Engineer: The target is a pentapeptide repeat-containing protein: MTEYFHCGELSKKLDYSDKSFCGGEFDSCTFRDCNYENSDLSDNEFRDCLFEGCNLSAALFKNSGLKSVNFINCKIMGVDFSYCKEFLFEVKFKDCILDYSIFLRNNLMNTNFKECSVKEAEFTECKLKGAQFHNCELSGTLFSRCDLKKADFRTAVNYSFDPEINQLKGAKFSYPGILGLLEKYEIIID

The starting design is a 64-residue minibinder: MMTREQRKRRALKDMRKAFRRARRDNPDDEEIPSRPEFREALRARLRKEFGLTEEEFEELLRLI

This is the structural model for those sequences.
């Protein structure tokens, strides 16, 4: 029980793959070069935390709070963020691999995805107003019934989604990238 | 396992985040932090999560 509350701690090069630690509260903690692959990180509170150089692929965050959590240079493949607590959910991603991850009904307003691979991911019924996909690879990623007003795709590549089922007022696109919004019509562009 | 003061300190941090996020996400509505619906939702969430009394919530609100 004395290990359930952590403040200002640095965890470095730990290997918790396939393990579980739940019920913790982490405030202003840094996790550097740690392996949490296929770990159960459910029922934790992370507040103002940094994950740097971590492998979080297939980690579970069920009922976990991610309140201002920054992910830098992390492998975050196949993580389902829809199970995170809604209250104050706020994340940033830089230099991350988010391939196959799921966001369902997440509040991602003004969220920064910078230099990320976001392949075959899913964003369904998300609030993405003002979100930025700076230099992101979006091949195969679904956006369905999202609020994408003012979202910025100008430096993103390979996005393809249905403009008729997403809110796009004020969204920004590159000239060649905009063709990805026409894919549903199965037209031929030479 | 959190003391009363620890719970209040955590709640204040979350309250500040909620106000900052509300302003960031609603730049065209500078009055949103004072709107009843926003304050009531925040009150319900913070009182439930941290076991705050009505008086404690109002005390923290005055520090914002």
């Amino acid at each position: 029980m004395t290990e359930y509350f952590h403040c200002g701690e640095l965890s470095k090069k730990l290997d918790y793959s396939d393990k579980s630690f739940c019920g913790g509260e982490f405030d202003s903690c840094t996790f550097r070069d740690c392996n949490y692959e296929n770990s159960d990180l459910s029922d934790n509170e992370f507040r103002d935390c940094l994950f740097e150089g971590c492998n979080l692929s297939a980690a579970l965050f069920k009922n976990s709070g991610l309140k201002s959590v920054n992910f830098i240079n992390c492998k975050i493949m196949g993580v389902d963020f829809s199970y995170c607590k809604e209250f104050l959910f706020e994340v940033k991603f830089k230099d991350c691999i988010l391939d196959y991850s799921i966001f369902l009904r997440n509040n991602l307003m003004n969220t920064n995805f910078k230099e990320c691979s976001v392949k075959e991911a899913e964003f369904t019924e998300c609030k993405l107003k003002g979100a930025q996909f700076h230099n992101c690879e979006l091949s195969g990623t679904l956006f369905s019934r999202c609020d994408l007003k003012k979202a910025d795709f100008r430096t993103a590549v390979n996005y393809s989604f249905d403009p008729e089922i997403n809110q796009l007022k004020g969204a920004k696109f590159s000239y060649p990238g905009i063709l990805g919004l026409l894919e549903k019509y199965e037209i031929i562009i030479d | 396992m959190m003391t009363r003061e620890q719970r209040k300190r955590r709640a204040l941090k979350d309250m500040r985040k909620a106000f900052r996020r509300a302003r960031r996400d609603n730049p065209d509505d500078e009055e949103i932090p004072s709107r009843p619906e926003f304050r009531e939702a925040l009150r319900a969430r913070l009182r439930k999560e941290f076991g705050l009394t009505e008086e404690e919530f109002e005390e923290l609100l005055r520090l914002i």

Where do they meet?

Analyst: Every structure and binding effect here is computed, not measured. The binder's first helix crosses the target's charged E25, D27, R47, D48 and K67, then passes L88 to reach E90, M109 and N110. Its second helix rests against the target's loop residue F87.

Engineer: What does D14M/R20Y do to the binder?

Analyst: Predicted affinity falls. In the first helix, D14 forms salt bridges with target R47 and K67, while R20 only grazes target S68 and E90. Methionine cannot pair with those positive charges, a plausible cost, but the variant has no reliable pose and either mutation could be responsible. The start remains the parent, the best design so far.

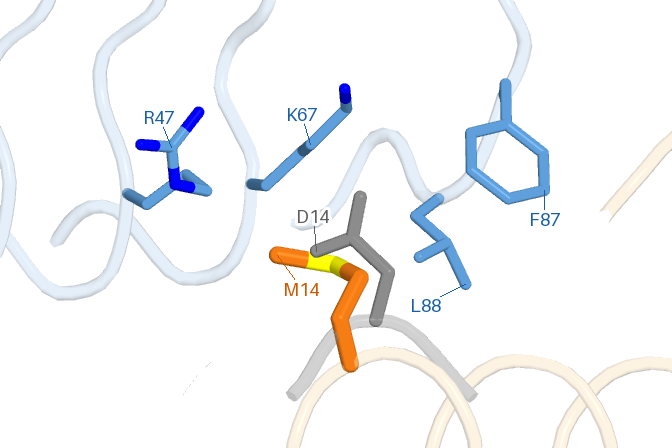
D14M is shown near target R47, K67, F87 and L88, with the old side chain gray, the new one orange and target residues blue. Each close-up shows one of several predicted models, with close polar atoms joined by dashes; the description keeps to bonds found in a majority of the models.

Engineer: And R10A/D14T?

Analyst: That is expected to hurt, so it is dropped. Binder R10 lies against target F5 and pairs with E25. Alanine and threonine are short and neutral, so the salt bridges of both R10 and D14 presumably go, though the new arrangement is uncertain.

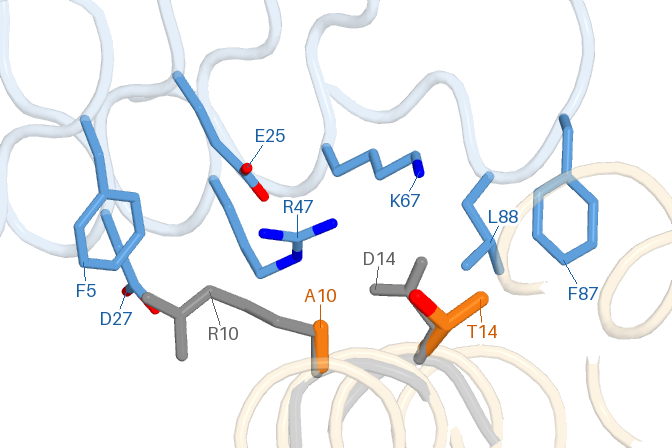
R10A/D14T is overlaid on the parent's pose, near target F5, E25, R47 and K67.

Engineer: How about K13L/N26Y?

Analyst: Predicted affinity is about level, and the parent stays. Binder K13 pairs with target D27, while N26, in a binder loop, has no lasting contact. Leucine cannot form that salt bridge, so either it is dispensable or tyrosine compensates. No dependable pose settles which.

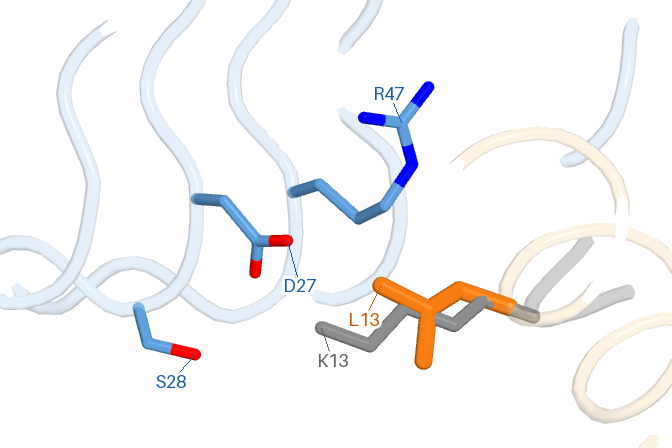
K13L is shown with target D27, S28 and R47.

Engineer: What comes of D14E/L46F?

Analyst: The modelled interaction gets weaker, and neither is kept. Glutamate retains D14's charge but is longer, and phenylalanine adds bulk where the second helix's L46 meets target F87. Either might spoil a close fit, but the variant cannot be placed with confidence.

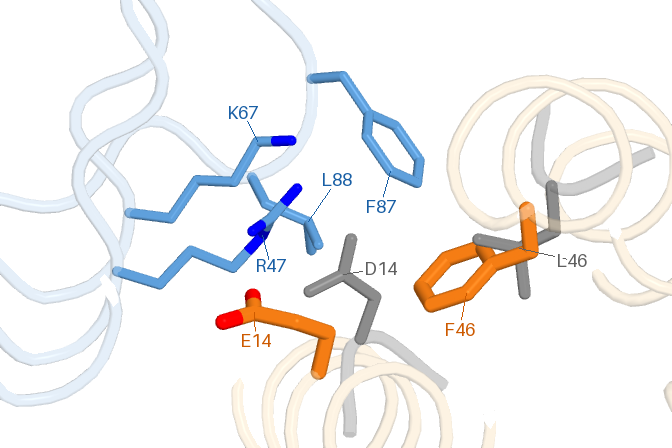
D14E/L46F appears beside target R47, K67, F87 and L88.

Engineer: What about D25L alone?

Analyst: Its predicted effect is negative, so the start is still the parent. At the end of the first helix, D25 touches target M109 and hydrogen-bonds to N110. Leucine's placement is unclear, but its side chain cannot make that bond, which suggests a polar group matters here.

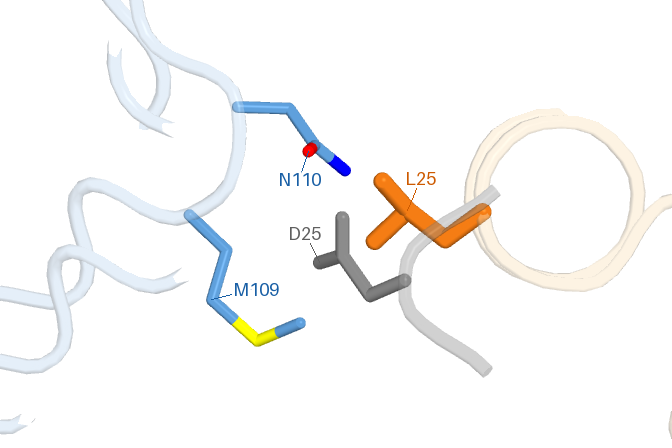
D25L is drawn with target M109 and N110.

Engineer: The next step is K17I/N26Y.

Analyst: Predicted affinity rises, making this the parent. In the first helix, K17 lies against target R47 and L88 and bonds with D48 and S68. Isoleucine instead nestles against target R47, D48 and K67, while binder R20 takes over the D48 salt bridge and S68 hydrogen bond. Binder R10 also settles against target E25 and loses a close approach to the like-charged R47. Y26 only brushes target M109. The gain may come from covering the carbon stems of charged side chains while R20 supplies the polar bonds, though neither mutation is isolated.

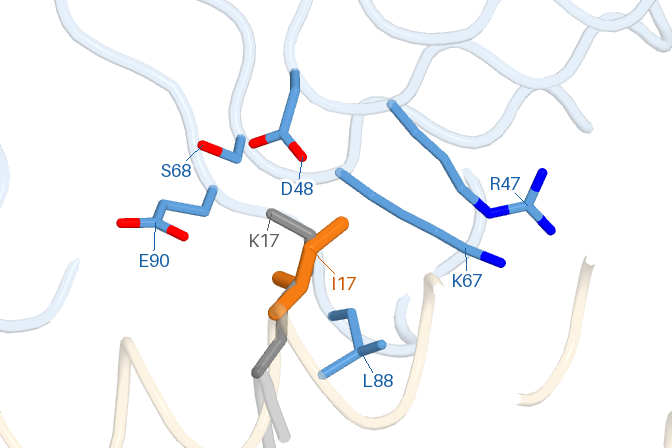
K17I is shown among target R47, D48, K67, S68, L88 and E90.

Engineer: How does R9Q/R20Y fare?

Analyst: It is expected to hurt and is set aside. In this parent, the first helix's R9 leans on target F5, and R20 bonds with target D48 and S68. Tyrosine cannot replace the salt bridge. Both variants containing R20Y fare worse, which casts suspicion on it, but each has a second mutation and an uncertain pose.

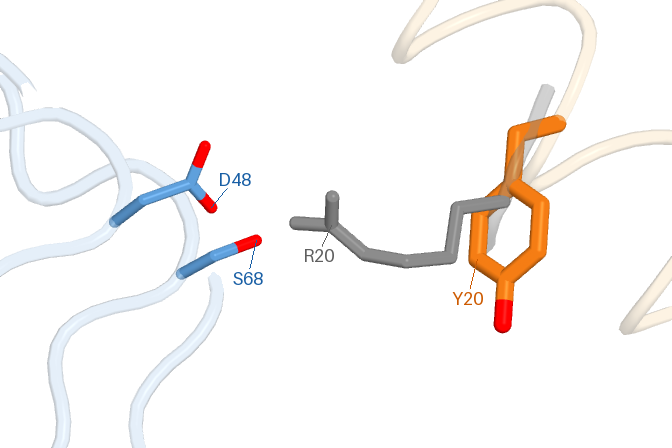
R20Y appears with target D48 and S68.

Engineer: And R21Q?

Analyst: The modelled interaction gets stronger, and Q21 is kept. The parent's arginine, in the first helix, hydrogen-bonds to the backbone of target F89. Glutamine bonds to target E90 and the backbone of L88, and sits snugly against both residues. Its shorter amide, able to donate and accept hydrogen bonds, seems to fit this spot better.

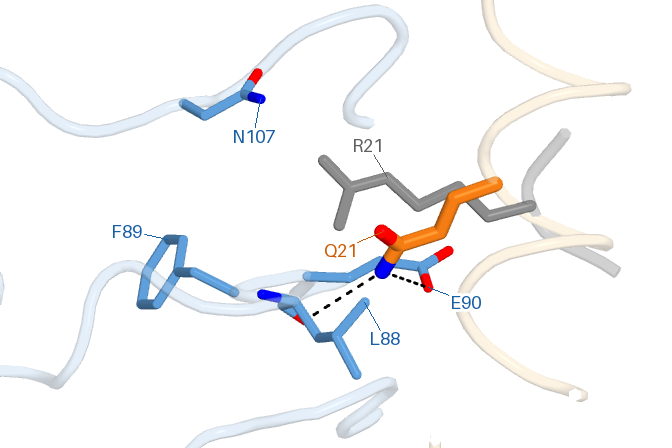
R21Q is drawn beside target L88, F89, E90 and N107.

Engineer: What does Q6E do?

Analyst: Predicted affinity hardly moves, so the parent stands. Early in the first helix, Q6 skims target E3, and glutamate finds no steady partner. The salt bridge from binder K13 to target D27 also disappears, another hint that it matters little.

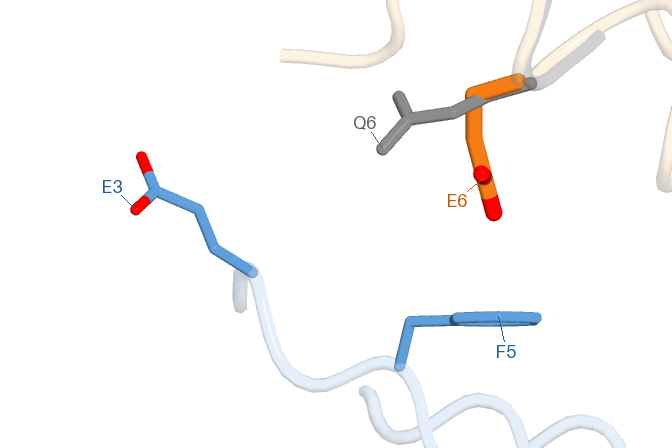
Q6E is shown with target E3 and F5.

Engineer: What happens with K13M/R45N?

Analyst: The predicted effect is positive, and both carry forward. M13 gives up the salt bridge but still touches target D27 and now reaches R47. In the second helix, N45 loses arginine's salt bridge to target E86 while staying against F87. Binder I17 loses contact with target K67. A flexible, neutral methionine may suit the neighbourhood of target R47 better than a positive lysine, but the two mutations cannot be separated.

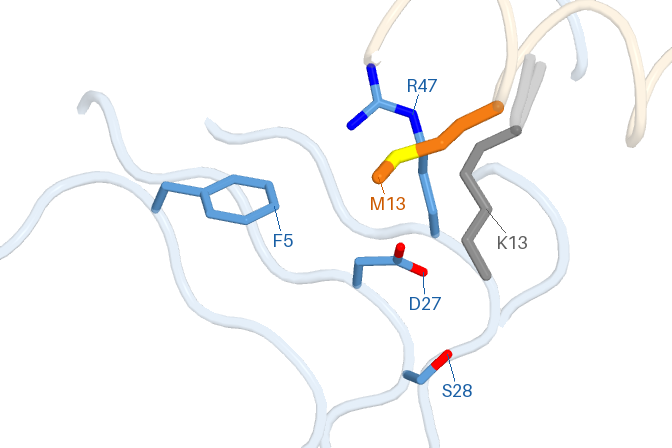
K13M appears near target F5, D27, S28 and R47.

Engineer: And D14P/L46Y?

Analyst: Predicted affinity falls sharply, and the pair is discarded. Binder D14 bridges target R47 and K67 and lies against F87 and L88. Proline removes the charge and tends to break helices, while tyrosine may crowd target F87 where leucine fits. With no trustworthy pose, both explanations are inferences.

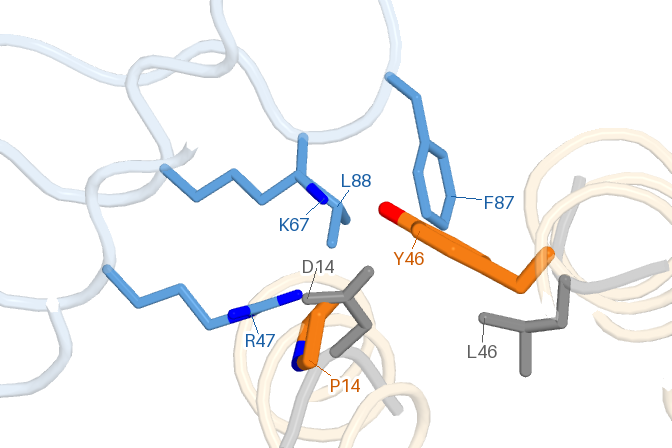
D14P/L46Y is overlaid on the parent's pose, beside target R47, K67, F87 and L88.

Engineer: How does R24K/D25N turn out?

Analyst: It is expected to help and becomes the parent. K24 keeps the salt bridge to target E90, without arginine's packing. N25 keeps the contact with target M109 and, unlike leucine, can still hydrogen-bond to N110. Binder Q21 switches a hydrogen bond from target E90 to S68. Such similar contacts do not clearly explain the gain.

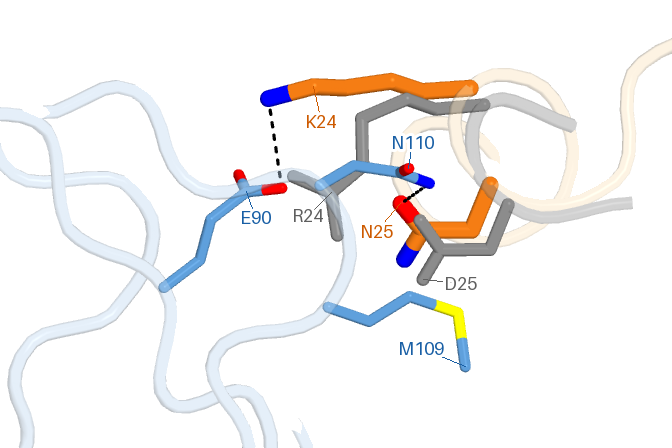
R24K/D25N is drawn with target E90, M109 and N110.

Engineer: What about M2L/Q6E?

Analyst: The modelled interaction is essentially unchanged, so neither is adopted. In the binder's opening loop, M2 grazes target E25, whereas leucine has no regular contact. Q6 has none in this parent, and E6 just brushes target F5. Both positions look peripheral.

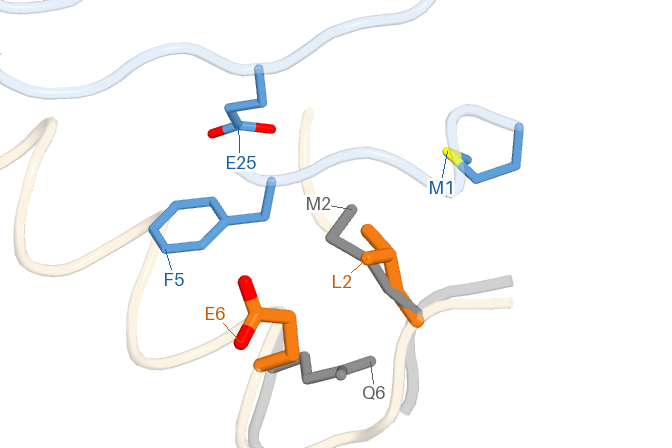
M2L/Q6E is shown with target M1, F5 and E25.

Engineer: And Q6E/R9D?

Analyst: Predicted affinity rises, and both join the parent. Neither position steadily touches the target before or after, so contacts offer no explanation. Q6E's neutral showings point toward R9D or the combination. Added negative charge might ease repulsion within the binder's very basic first helix.

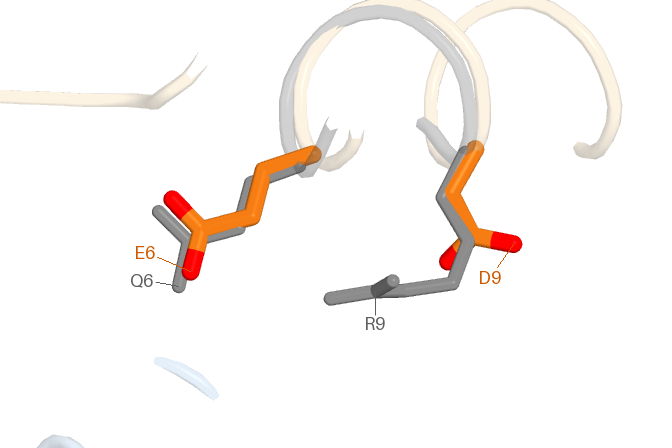
Q6E/R9D is shown with no target residue near enough to draw.

Engineer: What does P33V do?

Analyst: Its predicted effect is positive, and it is kept. This binder loop position makes no sustained target contact as either proline or valine. Freeing the backbone from proline's ring might let the helices settle differently, but that is conjecture.

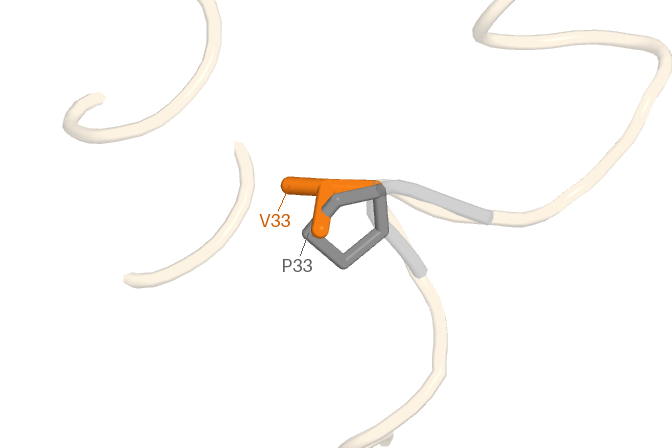
P33V appears with no target residue within drawing range.

Engineer: Which design is best overall?

Analyst: The one carrying Q6E/R9D/K13M/K17I/R21Q/R24K/D25N/N26Y/P33V/R45N. Its modelled interaction is far stronger than the start's, and its interface is confidently predicted: MMTREERKDRALMDMRIAFRQARKNYPDDEEIVSRPEFREALRANLRKEFGLTEEEFEELLRLI

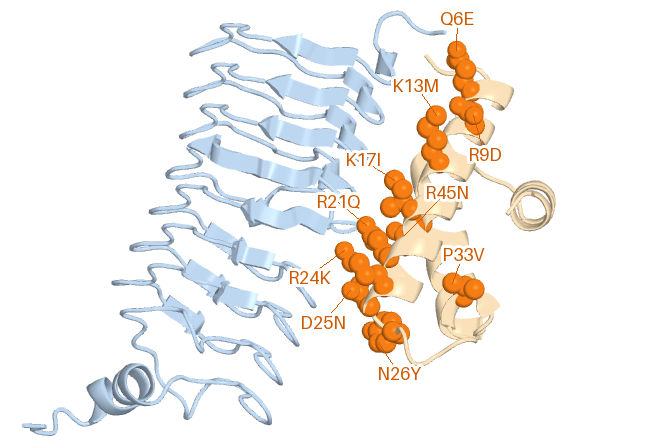
The final complex has the target in pale blue and the binder in pale orange, with side chains changed from the start as orange spheres.

Engineer: So what does this target want from a binder?

Analyst: The predictions favor a helix with aspartate at binder position 14, paired with target R47 and K67. Beside it, nonpolar M13 and I17 cover target F5, R47 and L88. Positive side chains at 10, 20 and 24 meet target E25, D48 and E90, respectively. Amides suit 21, bonding to target S68 and the L88 backbone, and 25, bonding to target N110, while binder Y26 rests on target M109. From the second helix, L42, N45 and L46 gather around target F87.

The predictions disfavor leucine at 25. They also argue against replacing D14 or putting aromatic rings at 20 or 46, although that evidence comes entirely from paired mutations. Not every salt bridge needs preserving: those from binder positions 13, 17 and 45 disappear in steps where predicted affinity rises.